User: A tyrosine in a loop of the target lies against several binder side chains at once. The target is a carbohydrate binding domain-containing protein from Hymenobacter, and the binder is a 93-residue minibinder.

Target sequence: MKKYTLLLLTAAALAGCGDKDGGSRPANLLTGNDFEQMDGWMGDVPQPSLTKEKAHSGAYSVHVGPGIEYSNGFIGTLGKLSSTRLNQIKVKAWVYVPSGPTATSIVTSLVDPATPGAKPAMWDAMGLDKMVKKRNDWQEVEKTFTLPANVGPNYKLYVYLWSGGSQNVAYLDDIQFLRP

Starting binder: MLELEIKLYEVKSLDGPIYSIYIRIKGIDDENPPLVYKKLKGTKIVIQAPGGHISLLSTDKEKMKKIAEKLEELNKKGEIKTIDDIYEVAKEI

Here is the predicted structure of the unmutated complex.
Amino acid sequence: MKKYTLLLLTAAALAGCGDKDGGSRPANLLTGNDFEQMDGWMGDVPQPSLTKEKAHSGAYSVHVGPGIEYSNGFIGTLGKLSSTRLNQIKVKAWVYVPSGPTATSIVTSLVDPATPGAKPAMWDAMGLDKMVKKRNDWQEVEKTFTLPANVGPNYKLYVYLWSGGSQNVAYLDDIQFLRP
Amino acid sequence: MLELEIKLYEVKSLDGPIYSIYIRIKGIDDENPPLVYKKLKGTKIVIQAPGGHISLLSTDKEKMKKIAEKLEELNKKGEIKTIDDIYEVAKEI
Repeated sequence: MKKYTLLLLTAAALAGCGDKDGGSRPANLLTGNDFEQMDGWMGDVPQPSLTKEKAHSGAYSVHVGPGIEYSNGFIGTLGKLSSTRLNQIKVKAWVYVPSGPTATSIVTSLVDPATPGAKPAMWDAMGLDKMVKKRNDWQEVEKTFTLPANVGPNYKLYVYLWSGGSQNVAYLDDIQFLRP
Repeated sequence: MLELEIKLYEVKSLDGPIYSIYIRIKGIDDENPPLVYKKLKGTKIVIQAPGGHISLLSTDKEKMKKIAEKLEELNKKGEIKTIDDIYEVAKEI
């Protein structure tokens, strides 16, 4: 009983991580990244996009800006996301964009691992300037992708924040991948 | 021969500042997916190097200043021919 009480006290620090706890998990969720389990995982290798300056949920998010052109995000294999063929995928995430001009985007890319230097099977940049209606606040954005017909289960899906040379700092948190 | 724009940034990070040498290679398109941050072999420098943009990242301020100065010197002299030349400077300092 005491160790469960102690775990409940430490679990209060996790109150912002809702989509992993089952009670708020959508039935169509494939996977996500809330960035809460990355700190220290690479030892003494810096993780410059990982930050505690702002977060939508929990304590961590990723950011891009001057000196940090690309963020960590999601890298995964389609066959590990789903045991059946995926014809479509919905990407949702929370972003924080300051006032002023931004060229920052969320990139979604699908790559054949057999030819990693070749043109991606899918590449999209969701421009935050047009997608974000509320600046200086967290806002959810989403997009549904129809996957190319020729992708296989070993293809790699990438989702990350790209600064695009912006002079301000933008943040990304709580990435979700869903069946539409 | 490559033509570079080189900037050194101090970037706020979880455990204090990180020093970023940001390198833009003129005339190269960035439609490739970025790599996840990877360690430069034999060093404590992290690389993010998608296409025409290269970031070298480390907590070692003095080393990163020396690398940036050397890269700028070689760039002005037209002595940087390949991306590997950039990595060799970072390994040598």

What surrounds that tyrosine?

Reply: It is target Y70, touched by binder Y37, Q48 and P50. The site is mostly loops, including V45 to P48 and P66 to S71, beside the aromatic strand residues W123, Y160 and W162. All structures and binding outcomes here are computed, not measured.

User: The first step is Y9W/Y22F/Y37R. Binder Y9 touches target P66 and G67, Y22 touches E69, and Y37 meets P48 and N72 while hydrogen bonding to the Y70 backbone. What happens?

Reply: Predicted binding is about the same, so the starting design remains the running best. Binder W9 and F22 keep the old contacts, while R37 trades the tyrosine's for a hydrogen bond to target Q47. Gains and losses may cancel.

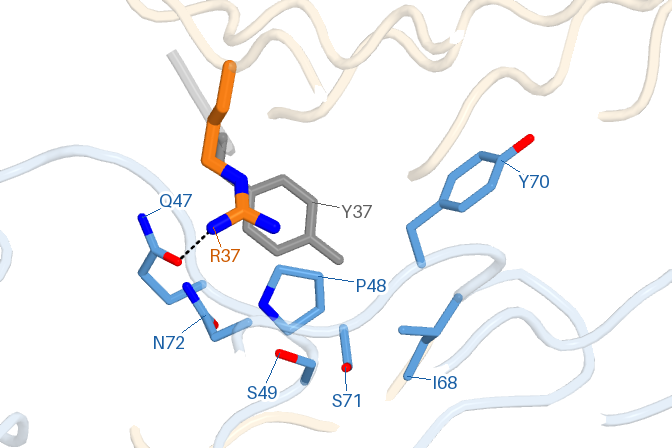
Y37R near target Q47, P48, Y70 and N72, with the old side chain gray, the new one orange and target residues blue. Here and below, any dashes link polar atoms that lie close in one sampled model; only those that persist from model to model count as bonds in the text.

User: What about Y22W alone, on the binder's second strand, where the tyrosine rests against target E69?

Reply: Predicted binding is stronger, and this becomes the running best. Binder W22 hydrogen bonds to target E69. The indole NH probably reaches the carboxylate at a better angle than the tyrosine hydroxyl does.

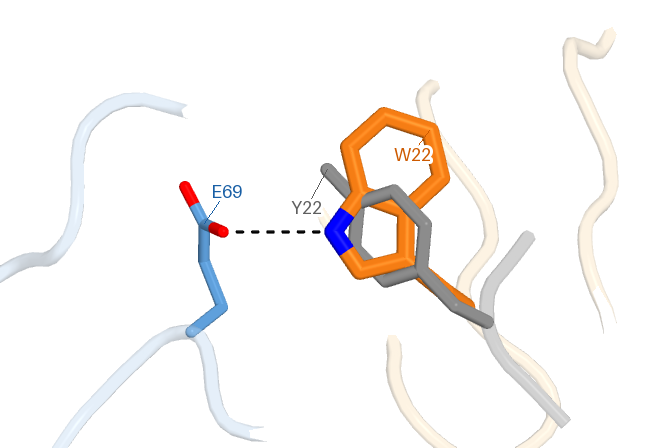
Y22W beside target E69.

User: Next is L14W/W22R/V46F. Binder loop residue L14 touches target L50, T51, K52 and Y60, W22 bonds to E69, and V46 meets V45 and P46.

Reply: The prediction is much weaker binding, so none is kept. Binder R22 forms a salt bridge with target E69, and F46 keeps its partners. Binder W14 gains a backbone hydrogen bond with target L50 but loses T51, and binder Y37 loses its bond to the Y70 backbone. The bulkier rings may fit poorly, though no single mutation can be blamed.

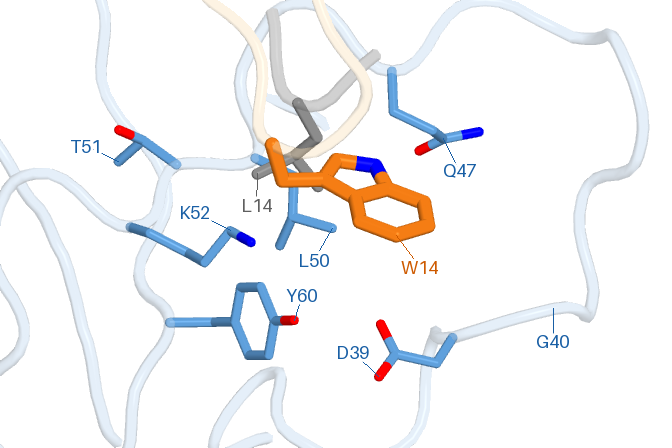
L14W among target L50, T51, K52 and Y60.

User: And I18Y/E31L/L57W? Binder I18 lies against target P46 and P48, E31 touches W123 and bonds to it through the backbone, and L57 meets P48.

Reply: This set is dropped, with predicted binding far weaker. Binder W57 reaches both target prolines, but Y18 only grazes P46 and L31 has no lasting contact. Binder D30 also leaves target W162, so a looser hold on the tryptophans may contribute.

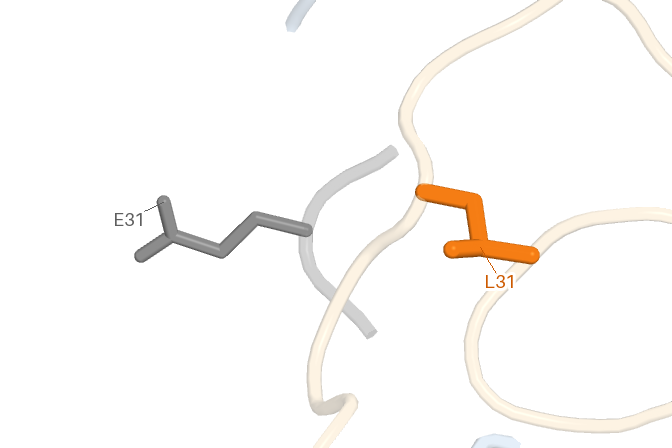
E31L, with the old binder laid onto the new pose and no target residue close enough to draw.

User: How does P33F/L35E/L57W fare? Binder P33 has no regular partner, L35 touches target Y70, and L57 touches P48.

Reply: Predicted binding is much weaker, and the running best stands. The binder cannot be placed reliably, so there are no new contacts to read. A carboxylate may suit the aromatic surface at target Y70 poorly, but that is a guess.

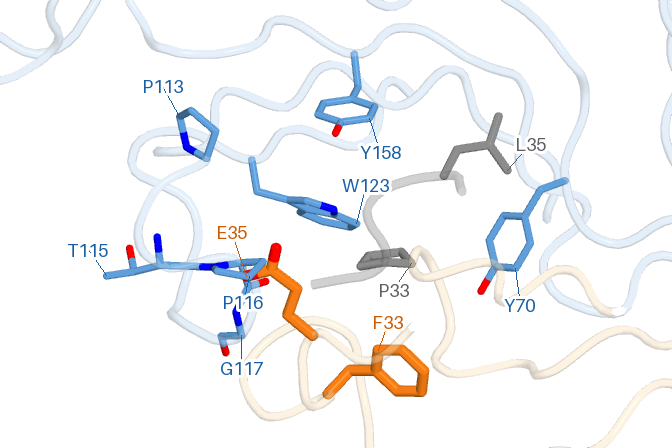
L35E and P33F laid onto the earlier design's pose, near target Y70, P116, W123 and Y158.

User: Then L14A/P34V/L35I. These three binder loop residues touch the target's L50 to K52 stretch and Y60, its Y158, and its Y70, respectively.

Reply: They are discarded, as predicted binding becomes far weaker and the placement is uncertain. Alanine removes most of a well-connected side chain, and replacing proline may loosen the binder's loop. Either could matter.

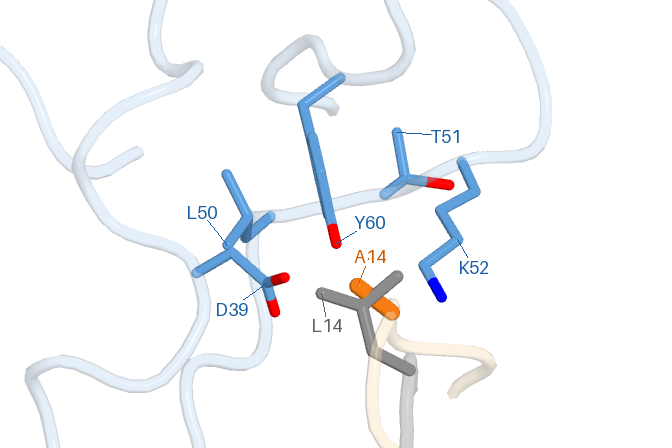
L14A near target L50, T51, K52 and Y60.

User: What of L35H/V46P/Q48I? Binder L35 and Q48 touch target Y70, Q48 also bonds to its backbone, and V46 meets V45 and P46.

Reply: Much weaker binding is predicted, with no dependable placement, so the Y22W design stays. Proline may disrupt the binder's fourth strand, and an isoleucine side chain cannot supply glutamine's hydrogen bond.

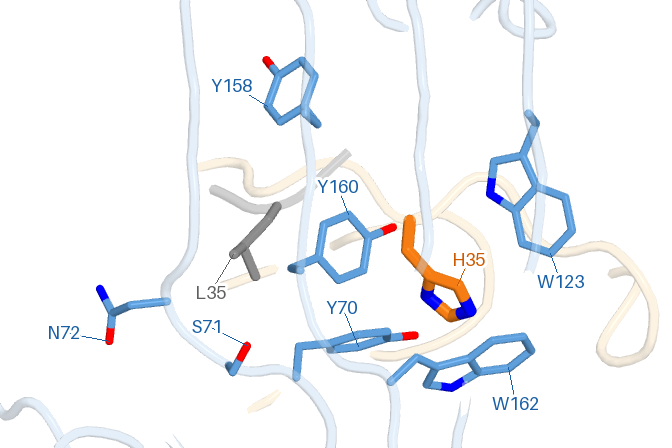
L35H laid onto the earlier design's pose, near target Y70, Y158 and Y160.

User: Now S20T/P50Q/K91E. Binder S20 touches target G67 and bonds to its backbone. In the running best, neither P50 nor helix residue K91 has a lasting contact.

Reply: All three are carried forward, because predicted binding is stronger. Binder T20 keeps the G67 bond, E91 makes no contact, and Q50 lies against target Y70 while hydrogen bonding to Y160. The binder shifts, gaining contacts with target V45, P46 and G117 and shedding some with W123, Y158 and W162. The new bond is a plausible cause, though this step does not isolate it.

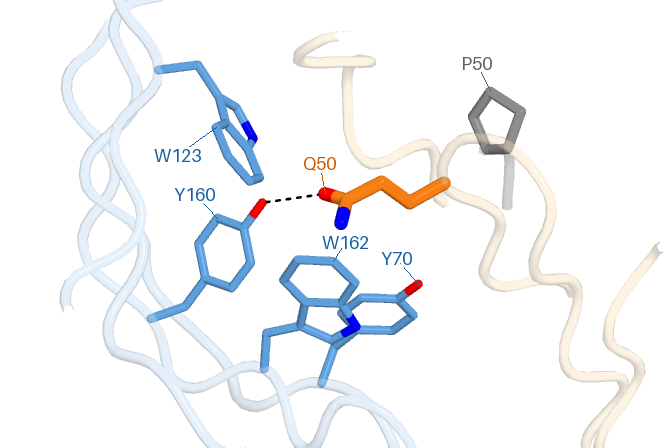
P50Q near target Y70 and Y160, with the old binder laid onto the new pose.

User: What does Q50L do, given that this glutamine touches target Y70 and bonds to Y160?

Reply: It makes predicted binding weaker and is not kept. Binder L50 touches target Y70, Y160 and W162 but cannot make the hydrogen bond, and the binder shifts, bringing its D15 near the like-charged target D39. Extra nonpolar contact apparently does not compensate.

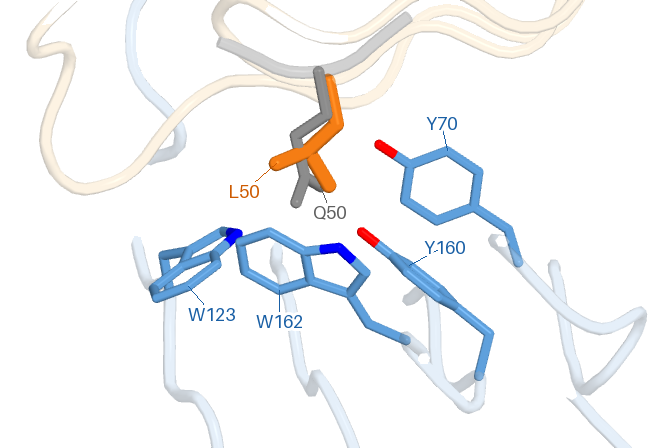
Q50L among target Y70, Y160 and W162.

User: And Q50P, restoring the original residue at that spot between target Y70 and Y160?

Reply: Predicted binding is weaker, so glutamine stays. Binder P50 touches only target Y70. Since T20 and E91 are still present, this reversal shows that Q50 itself helps in the predictions, probably through its bond to Y160.

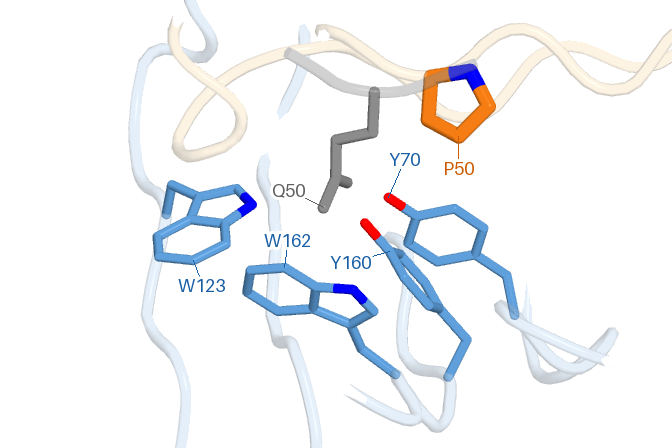
Q50P near target Y70 and Y160.

User: What about S55R, on the binder's fifth strand, where serine just brushes target E69?

Reply: The mutation is rejected, with far weaker predicted binding. Binder R55 forms a salt bridge with target E69, but the binder moves, and its Y9, D15 and I18 lose contacts with target P66, P46 and V45. Fitting in the long side chain may cost more than the charge pair returns.

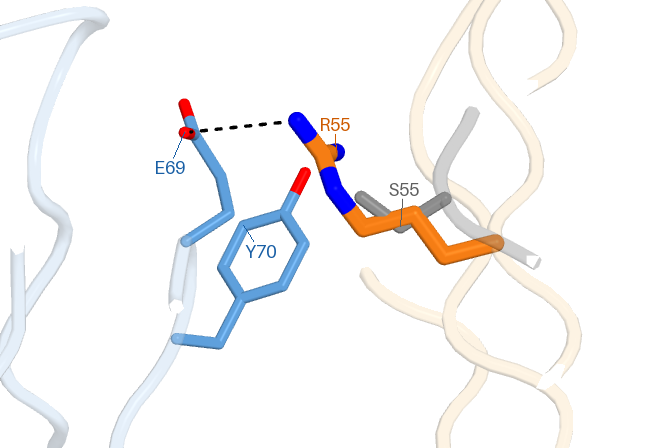
S55R beside target E69 and Y70.

User: Q50Y puts a ring where the glutamine touches target Y70 and bonds to Y160. How does it compare?

Reply: Binding is predicted to be weaker, and Q50 remains. Binder Y50 contacts both target tyrosines without the hydrogen bond. Leucine, proline and tyrosine all lack that bond, suggesting that glutamine's reach and amide suit this spot.

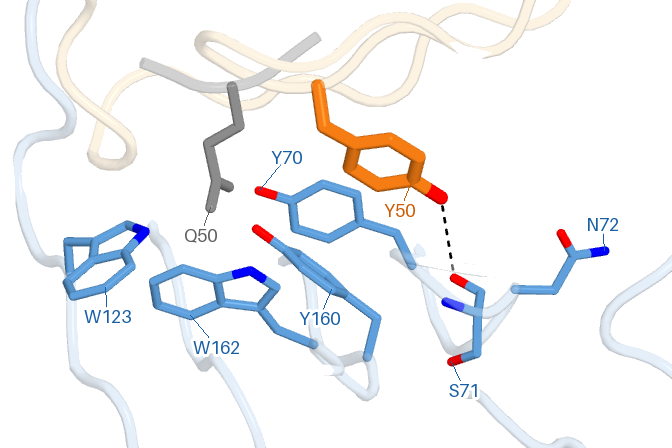
Q50Y among target Y70, Y160 and W162.

User: Next is K38V, on the binder's third strand. The lysine has no consistent target contact.

Reply: Predicted binding is stronger, giving a new running best. Binder V38 has no steady partner either, and Y37 loses a bond to the target S71 backbone, so contacts do not explain the gain. Valine favors strands and might stabilize the binder.

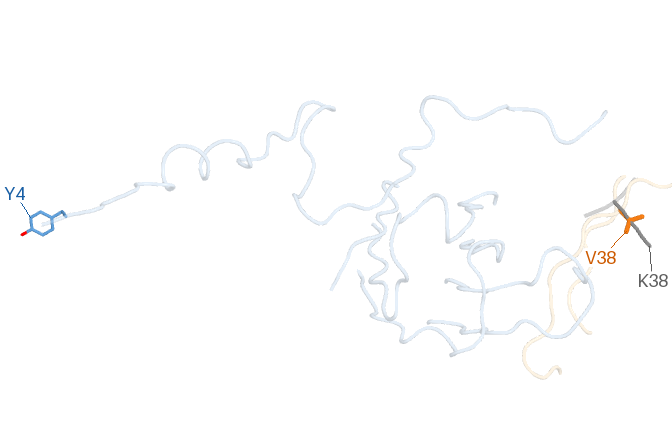
K38V with target Y4.

User: And I18V/Q50P/S55N? Binder I18 covers target V45, P46 and P48, Q50 engages Y70 and Y160, and S55 skims E69.

Reply: Predicted binding turns much weaker, and the K38V design stays. Binder N55 touches target E69, but V18 loses V45 and P50 loses both tyrosines. The binder shifts, and its residues 32 to 34 give up contacts with target W123 and G117. Q50P is unfavorable alone, so it probably accounts for part of this.

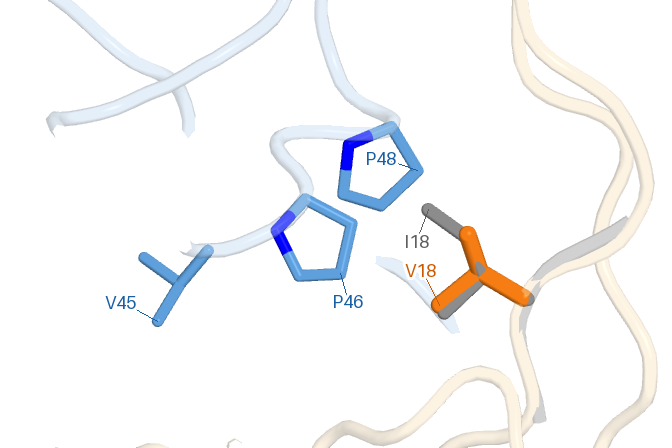
I18V beside target V45, P46 and P48.

User: What happens with S13T/R24Q/P33L? Binder S13 grazes target P46 to P48, R24 has no regular partner, and P33 touches W123 and bonds to it through the backbone.

Reply: Stronger predicted binding makes this the running best. Binder T13 settles against target P46 and P48, perhaps helped by its added methyl. Binder L33 keeps the backbone bond, and Q24 makes no contact. Binder D30 and E31 gain target W162 and W123, and W22 reaches G165, though N32 leaves W123. The credit cannot be divided among the three.

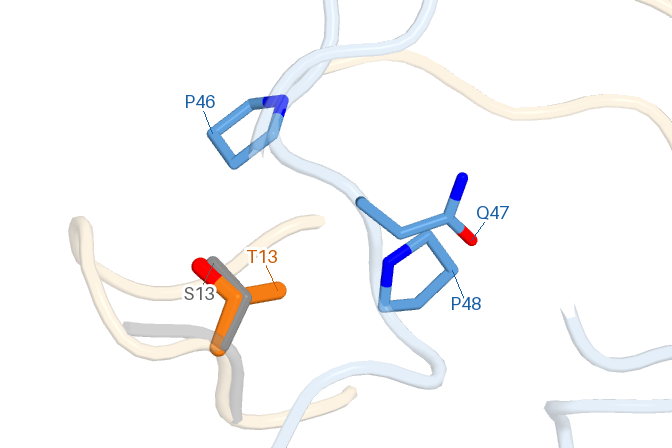
S13T beside target P46, Q47 and P48.

User: Then E31Y/L35V/D84Y. Binder E31 touches target W123 and W162, L35 touches Y70 and Y160, and helix residue D84 has no lasting contact.

Reply: None is retained, since predicted binding is far weaker. Binder V35 keeps both tyrosines, Y31 keeps only W162, and Y84 makes no contact. The bonds from binder L33 to target W123 and from Q50 to Y160 disappear. That may explain the decline, even though Q50 now bonds to target Y70.

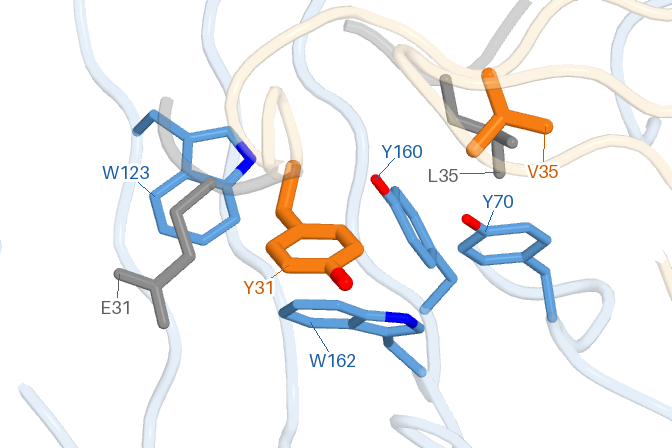
L35V and E31Y near target Y70, W123, Y160 and W162.

User: And L40N, in a binder loop where the leucine has no steady partner on the target?

Reply: Predicted binding is much weaker, so leucine stays. Binder N40 and V38 now touch target Y4, which does not explain the loss. The leucine may support the binder's own fold.

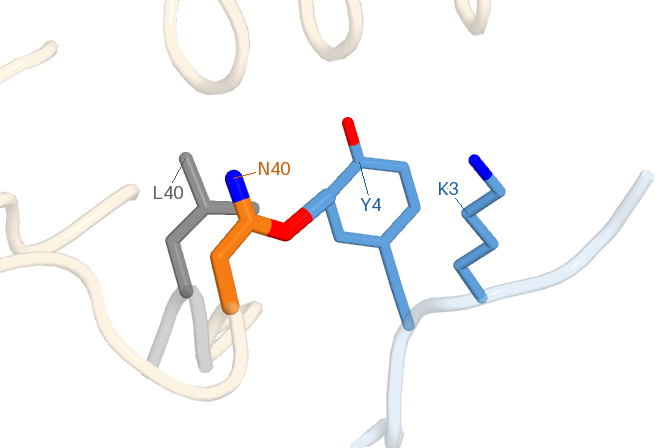
L40N near target K3 and Y4.

User: Which design is best overall?

Reply: The one carrying S13T/S20T/Y22W/R24Q/P33L/K38V/P50Q/K91E. Its predicted binding is far stronger than the starting design's, and its interface is modelled with confidence.

Final binder: MLELEIKLYEVKTLDGPIYTIWIQIKGIDDENLPLVYVKLKGTKIVIQAQGGHISLLSTDKEKMKKIAEKLEELNKKGEIKTIDDIYEVAEEI

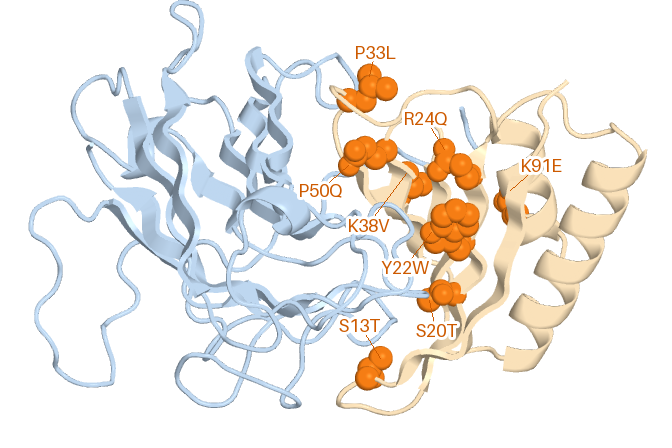
The whole final complex, with the target pale blue, the binder pale orange and side chains that differ from the start as orange spheres.

User: So what does this target want from a binder?

Reply: The predictions favor nonpolar contact with a few well-placed hydrogen bonds. The clearest preferences are tryptophan at binder position 22, bonding to target E69, and glutamine at 50, touching Y70 and bonding to Y160. Valine at 38 helps too, apparently indirectly.

Other positions carry the interface, though their preferences are less certain. Binder L35, Q48 and H53 surround target Y70, while residues 30 to 34 meet W123, W162 and the G117 loop, with a backbone bond from position 33. Modest side chains at binder T13, I18, V46 and L57 cover the target's M42 and V45 to P48 patch. Binder L14 supplies a nonpolar contact near target Y60, and the small polar T20 bonds to the G67 backbone.

The predictions argue against leucine, proline or tyrosine at binder position 50, arginine at 55 despite its salt bridge, and asparagine at 40. Replacing binder L14, E31 or L35 also looks risky, although those positions change only alongside other mutations.